Mutations in a nanobody directed at an Actinoplanes DUF222 protein

The target was a DUF222 domain-containing protein from Actinoplanes.

Target sequence: MDFSRSGGFAGLDERLHIDADGTATVTRKGRAGKPVQLTTTQLAALRKALSDPALDAPADAPADPRACADAFQYEIRTPSWRGSADDCNPGTPAMQKVLSALTPLLQATS

Starting nanobody, numbered sequentially along the chain: QVQLQESGGGLVQAGGSLRLSCAVSGITSSIGYAYWYRQAPGKQRELVAIIDPDGDAYYADSAKGRFTISRDNTKNTVYLQMDNLKPEDTAVYYCNADVNFKSYWGQGTQVTVSS

Folding the sequences together gives this model.
Amino acid sequence: MDFSRSGGFAGLDERLHIDADGTATVTRKGRAGKPVQLTTTQLAALRKALSDPALDAPADAPADPRACADAFQYEIRTPSWRGSADDCNPGTPAMQKVLSALTPLLQATS
Amino acid sequence: QVQLQESGGGLVQAGGSLRLSCAVSGITSSIGYAYWYRQAPGKQRELVAIIDPDGDAYYADSAKGRFTISRDNTKNTVYLQMDNLKPEDTAVYYCNADVNFKSYWGQGTQVTVSS
């Protein structure tokens, strides 16, 4: 699966890739960090969040028209679905739970 | 500004119990995921427990059956109940919480378990 966080004042570009074995790699502005194996505890929590049946295909829900200057933009891609959000339009409660589960993992390889 | 304040650490005999608290202040939204980590001298910091926004808990093997993570969303506080403590549980325990998709850490509280 792939997760990205971009934008803000500093123009961040952070990408998290988690492979099928649970190995996480964070790439910052094109520079990959050292891969880290996620614990079974981390993976169990993440898998529960990603399997919420309330997660919809993102093409069905248009973003809130109110734009957020300097907000972070988030993109998530899995084999079965994809989604996007930002700090002002964080999406459904299920999407927000996914964002909350993923953002701490950006520090796994920094 | 978001602050995490841990308390409840101390010295306890093996087989005893402690309850750690992590009070989160300076927030206008709810806590997302919350975590307890620990770090013993000379060792890497390790994840002990996770509690998700729905209150579902996940534990490392070393904590299963002995530790219970919980949360009180009205007090913005996360707890770790530690029972049947062992000398191997001696470490600094750290609270980590997600608020508005940002990760915040407490200062740590020392837990010392004597044999």
């Amino acid at each position: 699966m792939d997760f990205s966080r971009s934008g803000g004042f500093a123009g961040l570009d952070e990408r998290l890739h988690i492979d099928a074995d649970g190995t996480a790699t964070v790439t910052r502005k094109g520079r990959a960090g050292k891969p880290v194996q996620l614990t079974t505890t981390q993976l169990a929590a993440l898998r529960k969040a990603l399997s919420d049946p309330a997660l919809d295909a993102p093409a069905d829900a248009p973003a809130d028209p109110r734009a957020c200057a300097d907000a972070f933009q988030y993109e998530i891609r899995t084999p079965s679905w994809r989604g996007s959000a930002d700090d002002c339009n964080p999406g459904t409660p299920a999407m927000q739970k996914v964002l909350s589960a993923l953002t701490p993992l950006l520090q796994a390889t920094s | 500004q978001v602050q995490l304040q841990e308390s409840g650490g101390g010295l306890v005999q093996a087989g005893g119990s402690l309850r750690l608290s992590c009070a989160v202040s300076g927030i206008t939204s709810s806590i997302g995921y919350a975590y307890w980590y620990r770090q013993a001298p000379g060792k890497q910091r390790e994840l002990v427990a996770i509690i998700d926004p729905d209150g579902d808990a996940y534990y490392a093997d070393s904590a299963k059956g002995r530790f219970t993570i919980s949360r009180d969303n009205t007090k913005n506080t996360v707890y770790l109940q530690m029972d049947n403590l062992k000398p191997e549980d001696t470490a600094v325990y750290y609270c980590n919480a997600d608020v508005n998709f940002k990760s915040y850490w407490g200062q740590g509280t020392q837990v010392t378990v004597s044999s």

All structures and effects described here came from computational prediction, and no binding was measured.

The first step combined Y33S in the nanobody's CDR1 with D98P in CDR3, and predicted affinity decreased sharply. Tyr33 had rested against target Lys97, Ser100 and Ala101, whereas serine only grazed Ser100. Proline lay against target Ser100 and Pro104 but could not reproduce the hydrogen bonds from Asp98 to Ser100 and Thr103. Both mutations loosened the hold on the same helix, and either could have been responsible.

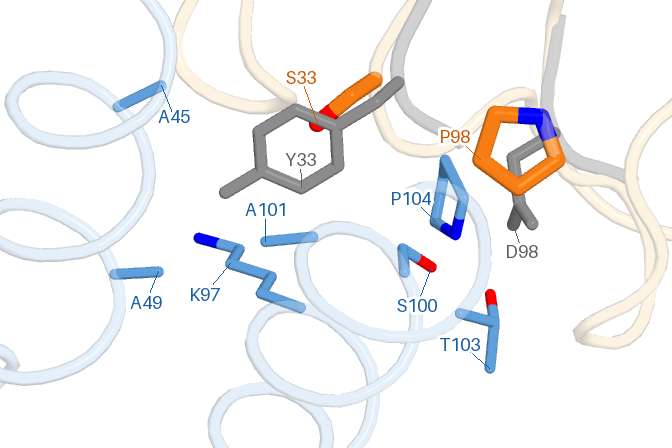
Y33S and D98P near target Lys97, Ser100, Ala101, Thr103 and Pro104, with old side chains gray, new ones orange and target residues blue. Dashes in these pictures mark polar contacts in a single prediction; the text follows the consensus of the predictions, so the two can differ.

Y33F, made on the starting design, was predicted to strengthen binding. The ring kept its contacts with target Lys97, Ser100 and Ala101, and a backbone hydrogen bond to Ser100 appeared. The tyrosine hydroxyl had formed no hydrogen bond with the target, so removing it may have spared the cost of burying a polar group. This variant became the current lead.

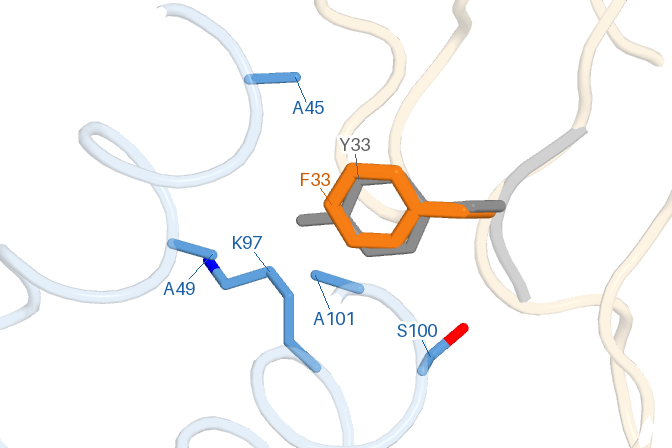
Y33F beside target Lys97, Ser100 and Ala101.

Y58F, in CDR2, left predicted affinity essentially unchanged. Either ring covered Ala44, Ala45 and Lys48 on another target helix, suggesting that the hydroxyl mattered little here. The nanobody's Phe33 lost touch with target Lys97 at no evident cost. The mutation was not kept.

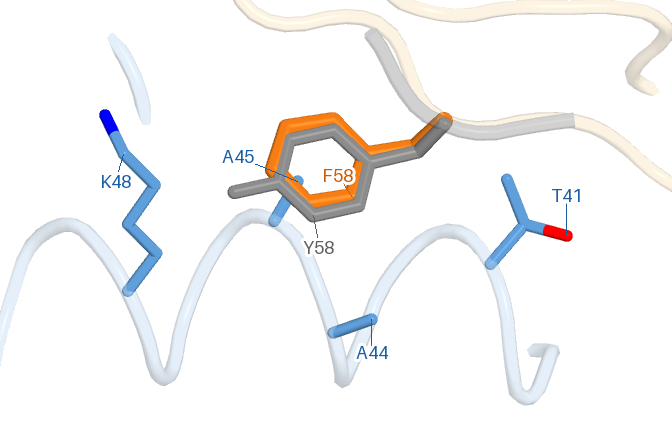
Y58F beside target Thr41, Ala44, Ala45 and Lys48.

At the neighboring position, Y59Q was expected to have little effect on affinity. This residue bonded to target Thr41 through its backbone, which glutamine could do as readily as tyrosine. The current lead stayed as it was.

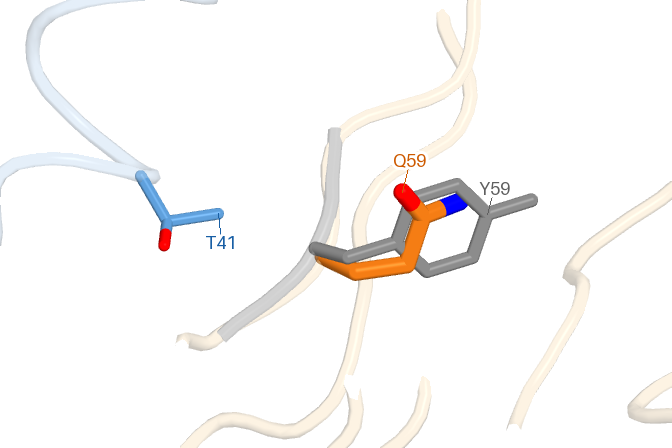
Y59Q next to target Thr41.

With Y35W in CDR1, predicted binding again held steady. Tryptophan met target Pro104 as tyrosine had, and its larger ring found no new partner. Elsewhere, nanobody Ile50 lost contact with target Gln42, Asp52 its salt bridge to Lys48, and Asp98 its hydrogen bond to Thr103. These particular contacts seemed dispensable, but nothing was gained and Tyr35 was retained.

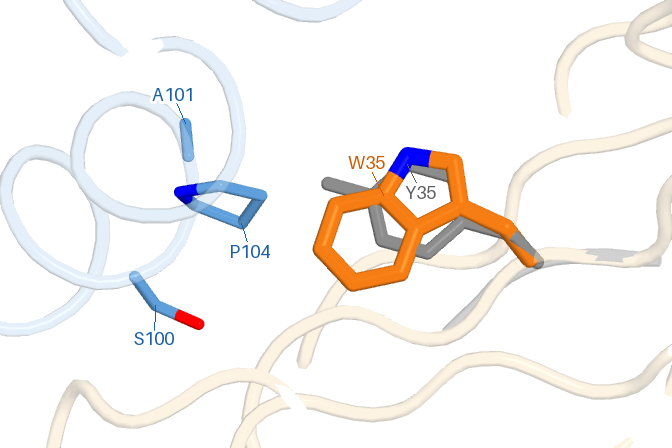
Y35W beside target Ser100, Ala101 and Pro104.

P53Y, in CDR2, was predicted to weaken binding greatly. Tyrosine touched target Lys97 just as proline had. The nanobody's Phe33 lost that lysine, while its Lys102 gained a salt bridge to target Asp87. These shifts did not explain so large a loss. Proline restricts the backbone and may have held the loop in a suitable shape, and it was kept.

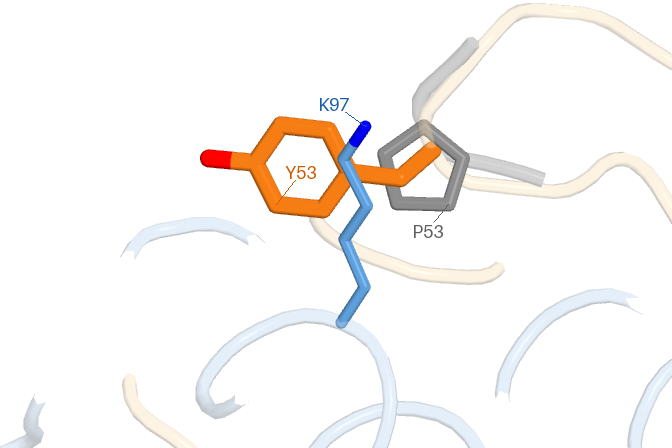
P53Y next to target Lys97.

Predicted affinity also decreased steeply with I50N, which was discarded. Ile50 of CDR2 had nestled against target Thr41, Gln42 and Ala45. The variant could not be placed reliably on the target, so its contacts were uncertain. A plausible reading was that a polar amide, which is costly to strip of water, made a poor substitute for branched hydrocarbon on this patch.

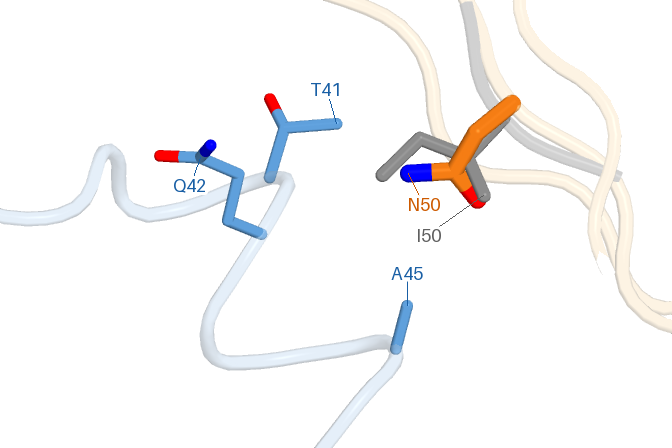
I50N laid onto the earlier design's pose, near target Thr41, Gln42 and Ala45.

D98Q was expected to reduce affinity. Glutamine still hydrogen-bonded to target Thr103 and now touched Pro104, but it gave up the aspartate's bond to Ser100. Nanobody Phe33 also lost its backbone bond to that serine and its contact with Lys97, and Ile50 parted from Gln42. The short carboxylate apparently suited the target's hydroxyl groups better than a longer, neutral amide. Asp98 remained.

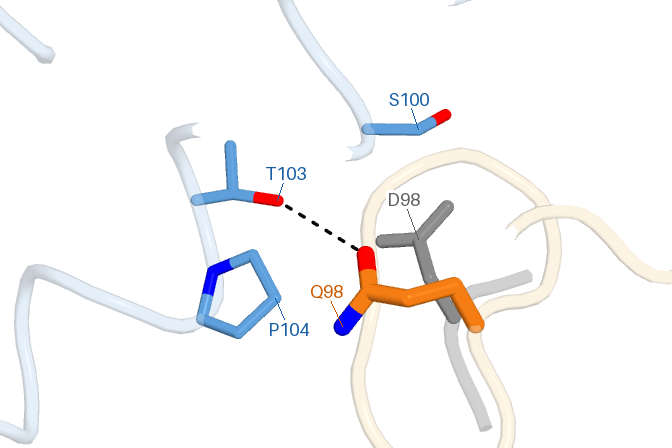
D98Q beside target Ser100, Thr103 and Pro104.

The next step paired F33T with D52S in CDR2, and binding was predicted to weaken substantially. The pair removed both the ring lying on the target's Lys97 to Ala101 stretch and a carboxylate paired with its Lys48. No dependable binding geometry emerged, and the loss could not be divided between the mutations. Neither was adopted.

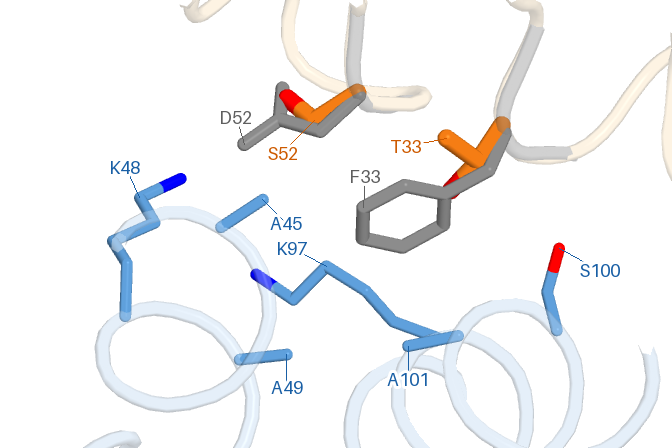
F33T and D52S laid onto the earlier design's pose, near target Lys48, Lys97, Ser100 and Ala101.

Y58F was then combined with K102R in CDR3, and together they were expected to enhance affinity. Phe58 covered the same target residues as tyrosine had. Lys102 had made no lasting contact, but arginine lay against Phe72 and hydrogen-bonded to Tyr74, both in a target strand, and formed a salt bridge with Asp87 in a target loop. Its flat guanidinium group can rest on a ring while donating hydrogen bonds in several directions.

Because Y58F alone had been neutral, the gain most likely came from arginine. Nanobody Phe33 again lost contact with target Lys97, which did not prevent the improvement. The variant carrying Y33F, Y58F and K102R became the current lead.

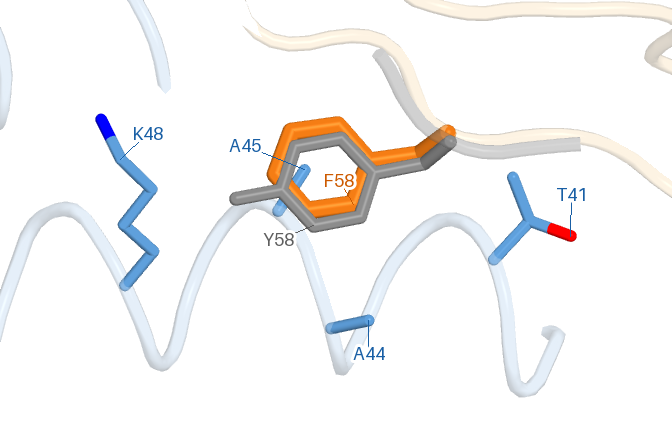
Y58F beside target Thr41, Ala44, Ala45 and Lys48.

I50Y caused a large decrease in predicted affinity and was set aside. As with asparagine, the model found no convincing arrangement of the complex. The space that isoleucine filled beside target Thr41, Gln42 and Ala45 was perhaps too tight for an aromatic ring. Taken together, the two substitutions suggested a need for both compact shape and nonpolar character.

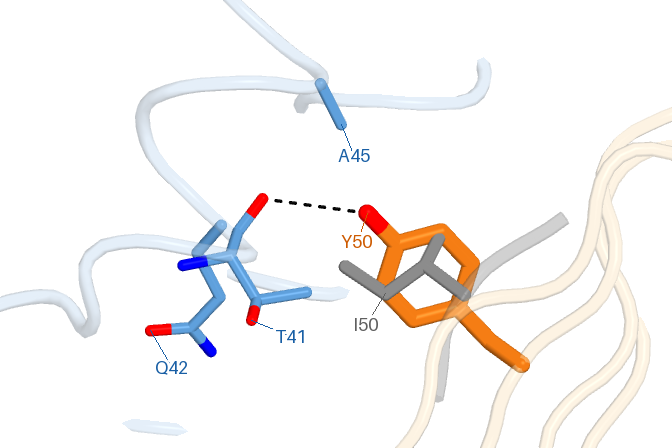
I50Y near target Thr41, Gln42 and Ala45.

F33S together with D52G was predicted to weaken binding severely. In the current lead, Phe33 lay against target Ser100 and Ala101, with its backbone bonded to the serine, and Asp52 paired with Lys48. Serine offered far less surface and glycine no charge, and the position of the nanobody became uncertain. This step could not separate the two effects either, and both mutations were dropped.

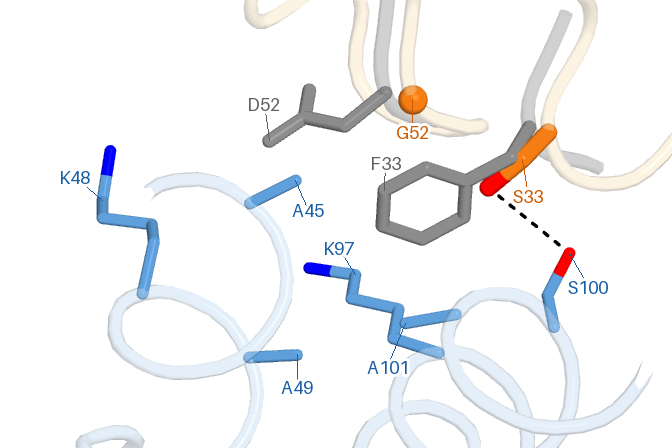
F33S and D52G near target Lys48, Lys97, Ser100 and Ala101.

The reversion F58Y made no appreciable difference to predicted affinity. Tyrosine still covered target Ala44 and Ala45, although both it and nanobody Asp56 lost close packing with Lys48. The result supported crediting the earlier gain to Arg102, which this variant retained. The current lead kept Phe58.

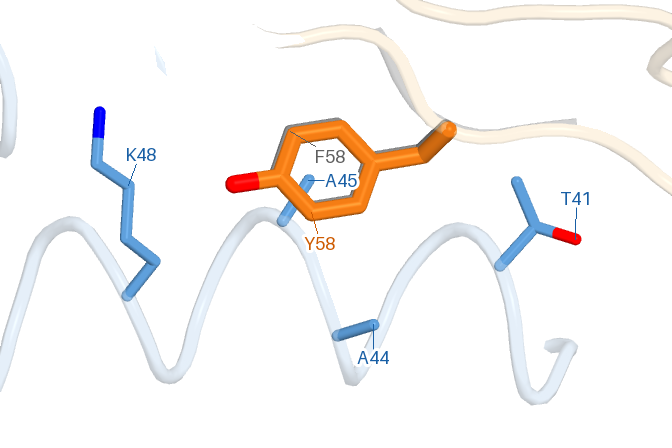
F58Y beside target Thr41, Ala44, Ala45 and Lys48.

D98H was expected to reduce affinity markedly. Histidine touched target Ser100 and Pro104 and kept a hydrogen bond to Thr103. As with glutamine, however, Ser100 lost its bonds to both nanobody residue 98 and the Phe33 backbone. Every replacement tried at position 98 had given up the bond to this serine, which suggested that added contact with Pro104 was poor compensation. Aspartate was kept.

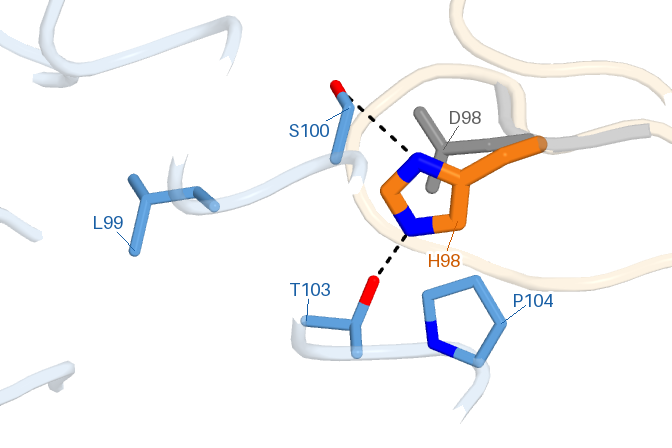
D98H beside target Leu99, Ser100, Thr103 and Pro104.

When F33V was joined with D56S in CDR2, predicted affinity decreased greatly, and the pair was rejected. Valine preserved nonpolar character but lacked the ring's reach toward target Ser100 and Ala101. Serine could not replace the salt bridge from Asp56 to target Lys48. The modelled complex was too uncertain to show new contacts, and either mutation might have caused the loss.

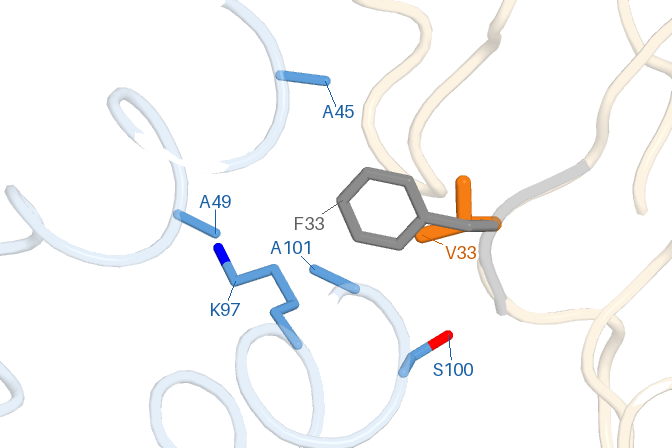
F33V laid onto the earlier design's pose, near target Lys97, Ser100 and Ala101.

Y35Q with D52G left predicted binding about where it was. Glutamine maintained the contact with target Pro104, while glycine made no lasting contact. Target Lys48 lost its salt bridges to nanobody Asp52 and Asp54 and its packing against Asp56, and the bond from Asp98 to target Thr103 disappeared. In possible compensation, Phe33 regained target Lys97 and the backbone of nanobody Phe101 bonded to target Arg5.

The current lead was unchanged. Tolerance of D52G here pointed to the missing ring at position 33 as the likelier cause of the earlier paired losses, although Y35Q could have masked a cost.

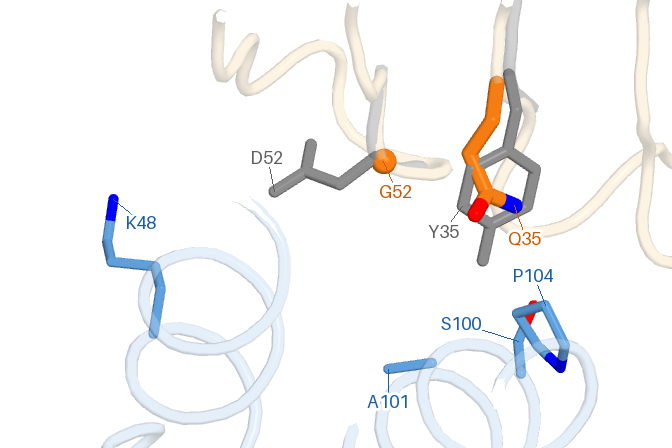
Y35Q and D52G near target Lys48, Ser100, Ala101 and Pro104.

Y59F was predicted neither to strengthen nor to weaken binding appreciably, and it was not kept. The backbone hydrogen bond to target Thr41 persisted, as it had with glutamine, consistent with a position where the side chain mattered little.

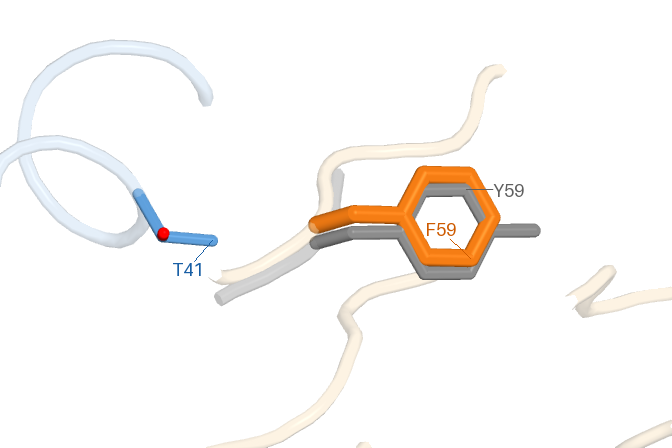
Y59F next to target Thr41.

The best design overall carried Y33F, Y58F and K102R, and its predicted affinity was far higher than that of the starting nanobody. Its interface was modelled with confidence.

Final sequence: QVQLQESGGGLVQAGGSLRLSCAVSGITSSIGFAYWYRQAPGKQRELVAIIDPDGDAFYADSAKGRFTISRDNTKNTVYLQMDNLKPEDTAVYYCNADVNFRSYWGQGTQVTVSS

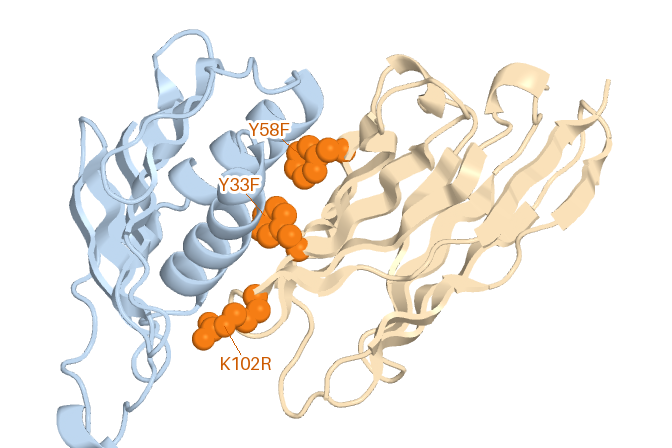
The final complex, with the target pale blue, the nanobody pale orange and the side chains that differ from the start as orange spheres.

Along the target helix bearing Ser100, the predictions favored phenylalanine at nanobody position 33 and aspartate at 98, each hydrogen-bonded to that serine, the former through its backbone. Against the helix bearing Ala45, they favored compact, nonpolar isoleucine at 50, with either phenylalanine or tyrosine at 58. Proline was preferred at 53, and arginine at 102 extended the interface to target Phe72, Tyr74 and Asp87.

Nanobody Phe101 lay among target Tyr74, Pro90, Gln96 and Leu99, and framework Leu47 against Thr41 and Gln42, but neither was varied. Aspartates 52, 54 and 56 complemented target Lys48, though not all of their salt bridges appeared necessary. Positions 35 and 59 accepted both aromatic and amide side chains. The predictions argued against a polar or bulky residue at 50, tyrosine at 53 and replacement of Asp98. They also disfavored small residues at 33, although these were only ever tested alongside another mutation.